User: Which surface of the target does this antibody Fv cover?

Advisor: It covers a patch of helices and loops on the pyocin activator protein PrtN from Pseudomonadota, with a hydrophobic middle and polar edges. All structures and outcomes here are computed predictions, untested by experiment.

User: Here is the target: MALNINDFLWANYGPIMDSKAICKILHYPTVTALKMARSRGSLPFSPVTIEHRRGVFAMTNEIVEVLERIERERKLTTVSQKRRTEDTLA

And the starting binder: VH: DVQLQESGPSLVKPSQTLSLTCSVTGDSVSNQAWSWIRKFPGNRLEYMGYVNTDDFTLYNPSLKSRISITRDTSKNQYYLDLNSVTTEDTATYYCANQGGQYWGQGTLVTVSA VL: DIVLTQSPATLSVTPGNSVSLSCRASQSVDKHLHWYQQKSHESPRLLIKYASTLLSGIPSRFSGSGSGTDFTLSINSVETEDFGMYFCQQAKSIYLTFGGGTKLEIK

Folding the sequences together gives this model.
């Protein structure tokens, strides 16, 4: 049973997640790595601009959708590749 | 069981700083994001802002840098400071967790000469 | 800013009858719309999250529907404890906003 991702992220972060939160939840090793992913267009979410603030931001609701999609794909992979489920999201 | 209680002055003079405390029991203030909401005479609610578990803050732009929300994990409290108040800041102030499940009882603050 | 317009401003009803309260958003909020109840001298109480998900402990006579810009809170067979203010709140924007409220009062 997946945790209630939506309630967890809203409880911790509110409506928007800053770069530190995004790195923690999506496992970017540094804020620099996150910024590089943005510049290459490889983020799994659409970054948000906050007036007068710099950095990468994300709508918490969108990060919830990203995590739910990953979980959904893991379950499909688990059904068809049972022995490889031990190496889930790395 | 999580409980929140607002405390602070009920009367503040114009141009002063309104300072309120929310005391949290039943959970650590470090475990959630916490917000301030106010209700004006006439039943209009305004979301003022919040602080998250990493001390990130975001404020309603209508408050124009007059607002500060901070927390003190050792006292298990978080705070509202609203600078340069006018009579238009008269309202009932509520503390709440960000998800809206837990609210304080509210405290009426009147701004009057 | 996303503006939420609630109608009617006041709704008078005899207990036992059913009512519907409207919330209209100035732009789509998808399903990121929540409903709160506030009785006199009480704090707001979250009733429904994400347009239609009833919180635990809320009576089943409450229901919510809608997506995008048009949302409805329905109360089937209003009871005397239901009178008070009802607010919608959007969580699509980073800047959360409330509607102006509907006062539900006894006829």
């Amino acid at each position: 049973m997946a945790l209630n991702i939506n309630d967890f992220l809203w409880a911790n972060y509110g409506p928007i997640m800053d770069s530190k939160a995004i790195c923690k939840i999506l496992h970017y090793p540094t804020v620099t790595a996150l910024k590089m992913a943005r510049s290459r267009g490889s983020l799994p979410f659409s970054p948000v601009t906050i007036e007068h603030r710099r950095g990468v931001f994300a709508m918490t609701n969108e990060i919830v959708e990203v995590l739910e999609r990953i979980e959904r794909e893991r379950k499909l992979t688990t059904v068809s590749q049972k022995r490889r489920t031990e190496d889930t999201l790395a | 069981d999580v409980q929140l209680q607002e405390s602070g002055p009920s009367l503040v003079k114009p141009s002063q700083t309104l300072s309120l405390t929310c005391s949290v029991t039943g959970d650590s203030v470090s475990n959630q994001a916490w917000s301030w909401i106010r209700k004006f005479p006439g039943n209009r609610l305004e979301y003022m802002g919040y602080v998250n578990t990493d001390d990130f803050t975001l404020y309603n732009p209508s408050l124009k840098s007059r607002i500060s929300i901070t927390r003190d994990t050792s006292k298990n409290q978080y705070y509202l400071d609203l600078n340069s108040v006018t009579t238009e800041d008269t309202a009932t102030y509520y503390c709440a967790n960000q998800g809206g499940q837990y609210w304080g009882q509210g405290t009426l603050v009147t701004v009057s000469a | 800013d996303i503006v939420l317009t609630q109608s009617p401003a006041t709704l008078s009803v005899t207990p036992g009858n059913s009512v519907s309260l409207s919330c209209r958003a100035s732009q789509s909020v998808d399903k990121h719309l929540h409903w709160y109840q506030q009785k006199s001298h009480e704090s707001p109480r979250l009733l429904i999250k994400y347009a239609s998900t009833l919180l635990s402990g809320i009576p089943s006579r409450f229901s919510g529907s809608g997506s995008g810009t048009d949302f409805t809170l329905s109360i089937n067979s209003v009871e005397t404890e239901d009178f008070g203010m009802y607010f919608c709140q959007q969580a699509k924007s980073i800047y959360l906003t409330f509607g102006g409220g509907t006062k539900l009062e006894i006829k």

How do we refer to them?

Advisor: Numbering is sequential along each chain. Binder residues are marked heavy or light, and unmarked ones are the target's. Each step is compared with the template, the best design so far.

User: Light Leu96 in CDR-L3 rests against the target's Trp10 and Pro15. Real talk, is light Leu96Trp bad news for binding?

Advisor: Yes, predicted binding suffers badly. No reliable pose emerges, perhaps because the indole is too bulky here.

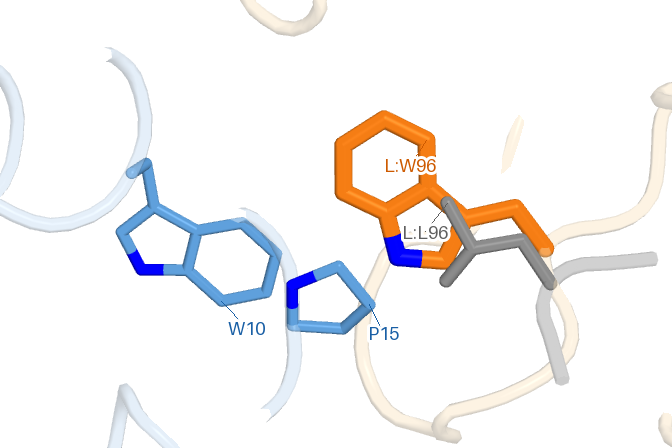
Light Leu96Trp near Trp10 and Pro15, with the old side chain gray, the new one orange and target residues blue. The close-ups each come from a single predicted structure, whose polar contacts are dashed; a bond that most other predictions lack is treated as absent in the text.

User: Heavy Asn52 in CDR-H2 touches Tyr13. True or false: heavy Asn52Tyr would boost affinity.

Advisor: False; predicted affinity plunges. The complex cannot be placed with confidence, suggesting little room for a ring.

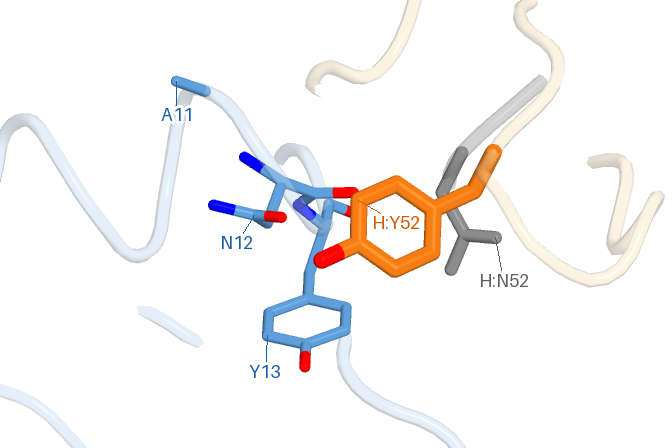
Heavy Asn52Tyr, laid onto the template's pose, beside Ala11, Asn12 and Tyr13.

User: Heavy Gln98 in CDR-H3 contacts Trp10, Gly14 and Pro15. True or false: heavy Gln98Asn strengthens binding.

Advisor: False; modelled binding gets weaker. Asparagine only grazes those residues, probably because it is a carbon shorter.

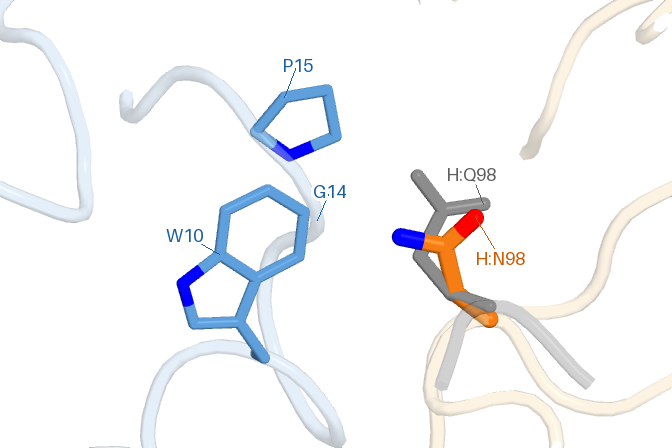
Heavy Gln98Asn with Trp10, Gly14 and Pro15.

User: Its neighbor, heavy Gly99, has no steady target contact. If we make heavy Gly99Gln, do we lose affinity?

Advisor: No, we are predicted to gain it, and this becomes the template. Glutamine lies against Trp10 and Ala11, likely filling unused space. Heavy Gln32 also reaches Ala11, while light Tyr50 stops packing against Asn6.

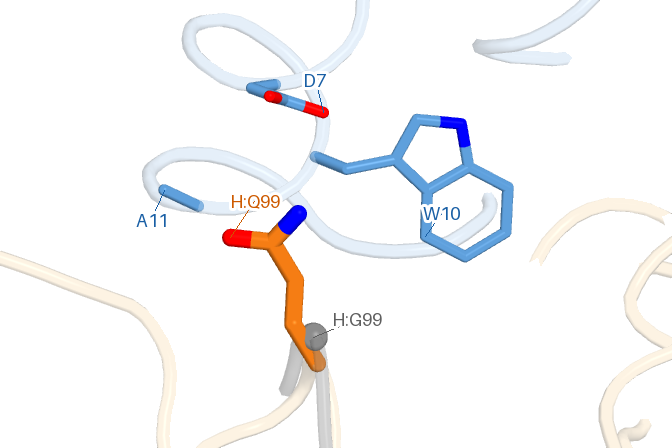
Heavy Gly99Gln with Asp7, Trp10 and Ala11.

User: Light Val29 in CDR-L1 has no lasting target contact; light Ala91 in CDR-L3 touches Trp10, and its backbone hydrogen-bonds to Asn61. Is light Val29Ile + light Ala91Met bad news?

Advisor: No, the prediction is neutral, so the template stays. Isoleucine remains off the interface, and methionine keeps both of alanine's interactions, apparently adding little.

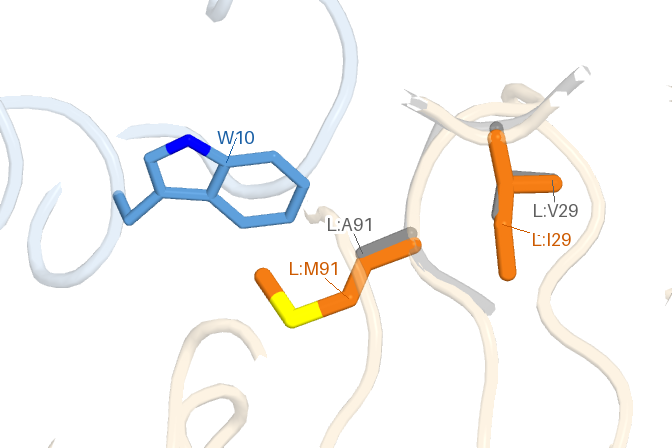
Light Val29Ile + light Ala91Met, with Trp10 drawn.

User: Heavy Phe56 in CDR-H2 sits against Ile16, Asp18, Arg53 and Phe57. True or false: heavy Phe56Lys would boost affinity.

Advisor: False; computed affinity drops steeply, with no dependable pose. Lysine probably cannot replace the ring's broad packing and brings a positive charge near Arg53.

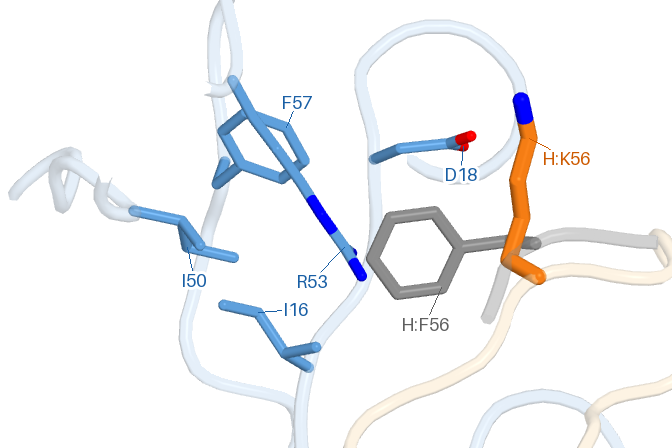
Heavy Phe56Lys among Ile16, Asp18, Ile50, Arg53 and Phe57.

User: Heavy Leu58 in CDR-H2 touches Ile50, and light Ile94 in CDR-L3 touches Ile16 and Met59. True or false: heavy Leu58Trp + light Ile94Leu strengthens binding.

Advisor: False; predicted binding gets much weaker. Leucine keeps isoleucine's partners, but tryptophan meets Ile16 instead of Ile50. Among other shifts, heavy Thr53 loses a hydrogen bond to Asn12, and light Asp30 approaches the like-charged Glu65. Tryptophan's bulk may displace the binder, though neither substitution is tested alone.

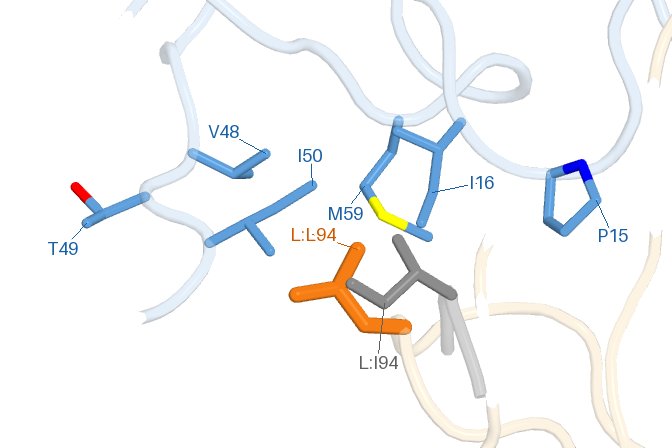
Light Ile94Leu with Pro15, Ile16, Val48, Thr49, Ile50 and Met59.

User: Heavy Thr53 in CDR-H2 nestles against Asn12, hydrogen-bonding to its backbone and side chain. If we make heavy Thr53Asp, do we lose affinity?

Advisor: Yes, modelled affinity falls sharply. Aspartate just brushes Asn12 and Tyr13, and heavy Asp54 loses its Lys20 contact and Lys24 salt bridge. A carboxylate cannot donate a hydrogen bond as threonine's hydroxyl does, which may unseat the loop.

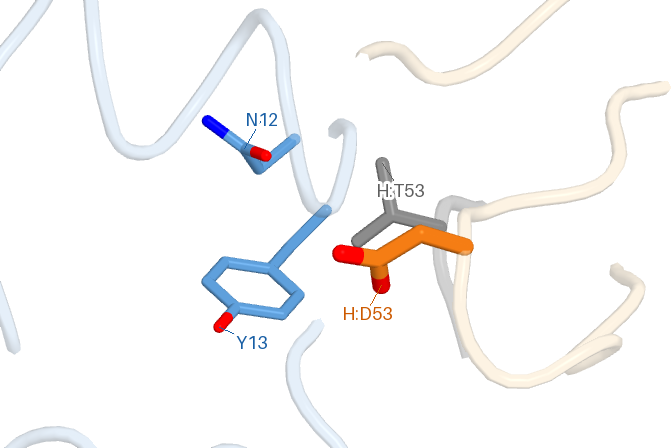
Heavy Thr53Asp beside Asn12 and Tyr13.

User: Back to light Ala91, which contacts Trp10 and Asn61. Real talk, is light Ala91Gly bad news?

Advisor: Yes, computed binding suffers. The backbone bond to Asn61 survives, but this residue and heavy Gln98 both lose their packing on Trp10. At least a methyl group seems needed here.

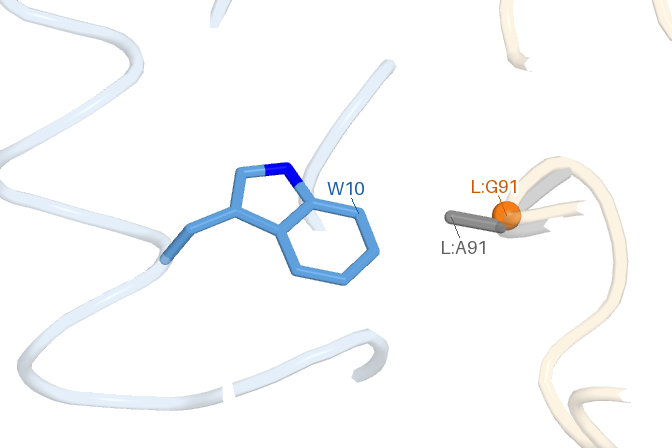
Light Ala91Gly beside Trp10.

User: Light Lys49, a framework residue, forms a salt bridge with Asp7. True or false: light Lys49Thr would boost affinity.

Advisor: False; expected affinity goes down. Short, uncharged threonine makes no steady contact, and heavy Gln98 slips off Trp10. The charge pair likely anchors this edge.

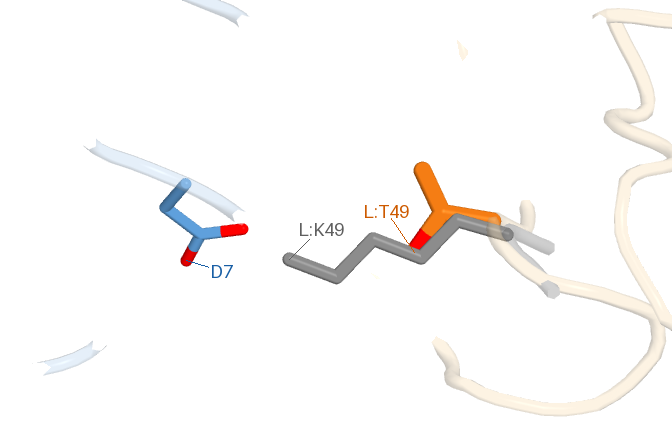
Light Lys49Thr near Asp7.

User: Heavy Asn52 still leans on Tyr13. True or false: heavy Asn52Ser strengthens binding.

Advisor: True, predicted binding improves, giving a new template. Serine keeps the same partner, so contacts alone don't explain the gain. Given tyrosine's result, a tight space may favor a smaller residue.

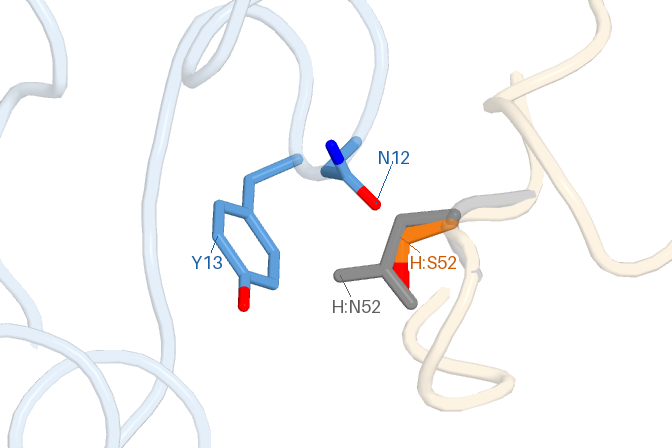
Heavy Asn52Ser beside Asn12 and Tyr13.

User: Heavy Tyr50 in CDR-H2 covers Tyr13, Gly14 and Pro15 and hydrogen-bonds to the backbone of Tyr13 and Ile16. If we make heavy Tyr50Asn, do we lose affinity?

Advisor: Yes, predicted affinity falls. Asparagine hardly reaches that stretch, and light Leu96 loses Pro15, although heavy Leu58 picks up Ile16. Removing the ring probably leaves a gap.

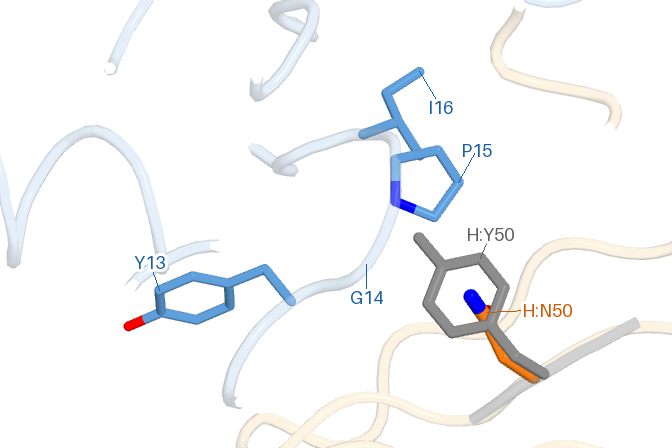
Heavy Tyr50Asn with Tyr13, Gly14, Pro15 and Ile16.

User: Returning to heavy Thr53 and its bonds with Asn12, is heavy Thr53Tyr bad news?

Advisor: Yes, modelled binding suffers greatly. Tyrosine lies against Asn12 and Tyr13 without those hydrogen bonds. As with aspartate, losing them is the likely cost.

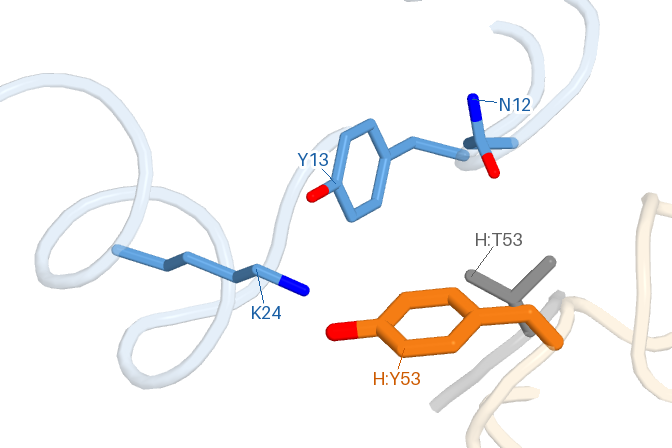
Heavy Thr53Tyr with Asn12, Tyr13 and Lys24.

User: Heavy Gln98 now touches Trp10 and Gly14, and light Ile94 touches Ile16 and Met59. True or false: heavy Gln98Met + light Ile94Met would boost affinity.

Advisor: True, computed affinity goes up, and both join the template. Heavy Met98 adds Pro15 to the existing contacts, and light Met94 adds Ile50. Flexible, nonpolar chains plausibly mold to this hydrophobic surface, but the credit cannot be divided.

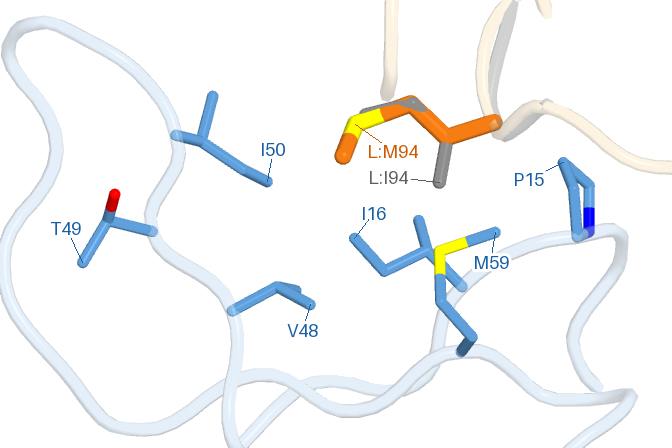
Light Ile94Met with Pro15, Ile16, Val48, Thr49, Ile50 and Met59.

User: Light Leu96 meets Trp10 and Pro15. True or false: light Leu96Ile strengthens binding.

Advisor: False; predicted binding is essentially unchanged, and leucine stays. Isoleucine only skims both residues, so looser packing seems better tolerated than tryptophan's bulk.

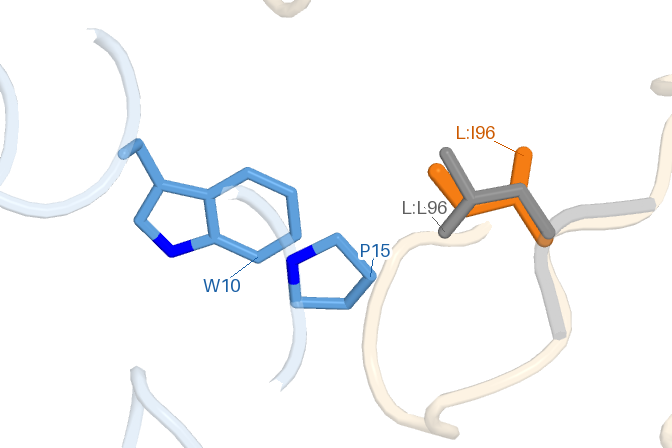
Light Leu96Ile beside Trp10 and Pro15.

User: Heavy Tyr50 still has its ring on Tyr13 through Pro15 and its bonds to the target's backbone. If we make heavy Tyr50Phe, do we lose affinity?

Advisor: No, modelled affinity is kept, and tyrosine stays. Phenylalanine retains only the Pro15 contact, with no hydrogen bonds. Set beside asparagine, this suggests the ring matters more than the hydroxyl.

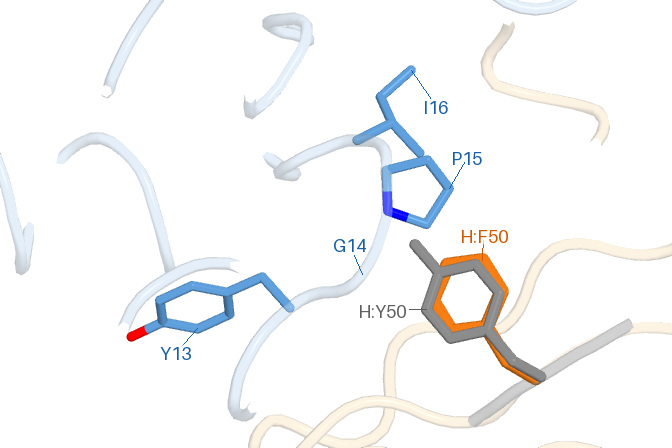
Heavy Tyr50Phe with Tyr13, Gly14, Pro15 and Ile16.

User: Which design is best overall?

Advisor: The one carrying heavy Asn52Ser + heavy Gln98Met + heavy Gly99Gln + light Ile94Met. It is predicted to bind far better than the start, with a confidently modelled interface.

Its sequence is: VH: DVQLQESGPSLVKPSQTLSLTCSVTGDSVSNQAWSWIRKFPGNRLEYMGYVSTDDFTLYNPSLKSRISITRDTSKNQYYLDLNSVTTEDTATYYCANMQGQYWGQGTLVTVSA VL: DIVLTQSPATLSVTPGNSVSLSCRASQSVDKHLHWYQQKSHESPRLLIKYASTLLSGIPSRFSGSGSGTDFTLSINSVETEDFGMYFCQQAKSMYLTFGGGTKLEIK

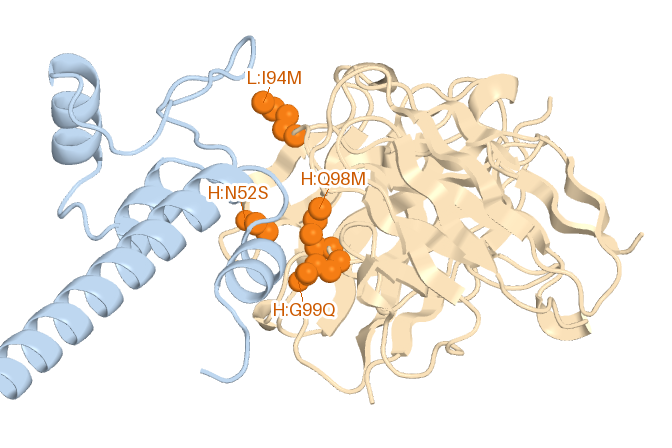
The final complex, with the target pale blue, the binder pale orange and side chains that differ from the start as orange spheres.

User: So what does this target want from a binder?

Advisor: The predictions favor covering the target's Trp10 through Ile16 without crowding it. That means an aromatic ring at heavy 50, long side chains at heavy 98 and 99, leucine or isoleucine at light 96, and more than glycine at light 91. Methionines at heavy 98 and light 94 are favored as a pair.

Around that center, they favor small serine at heavy 52, threonine at heavy 53 to bond with Asn12, phenylalanine at heavy 56 against Ile16 and Phe57, and lysine at light 49 to pair with Asp7.

They disfavor large rings at heavy 52, heavy 53, light 96 and possibly heavy 58, aspartate at heavy 53, lysine at heavy 56, and short replacements that pull away from Trp10, Pro15 or Asp7.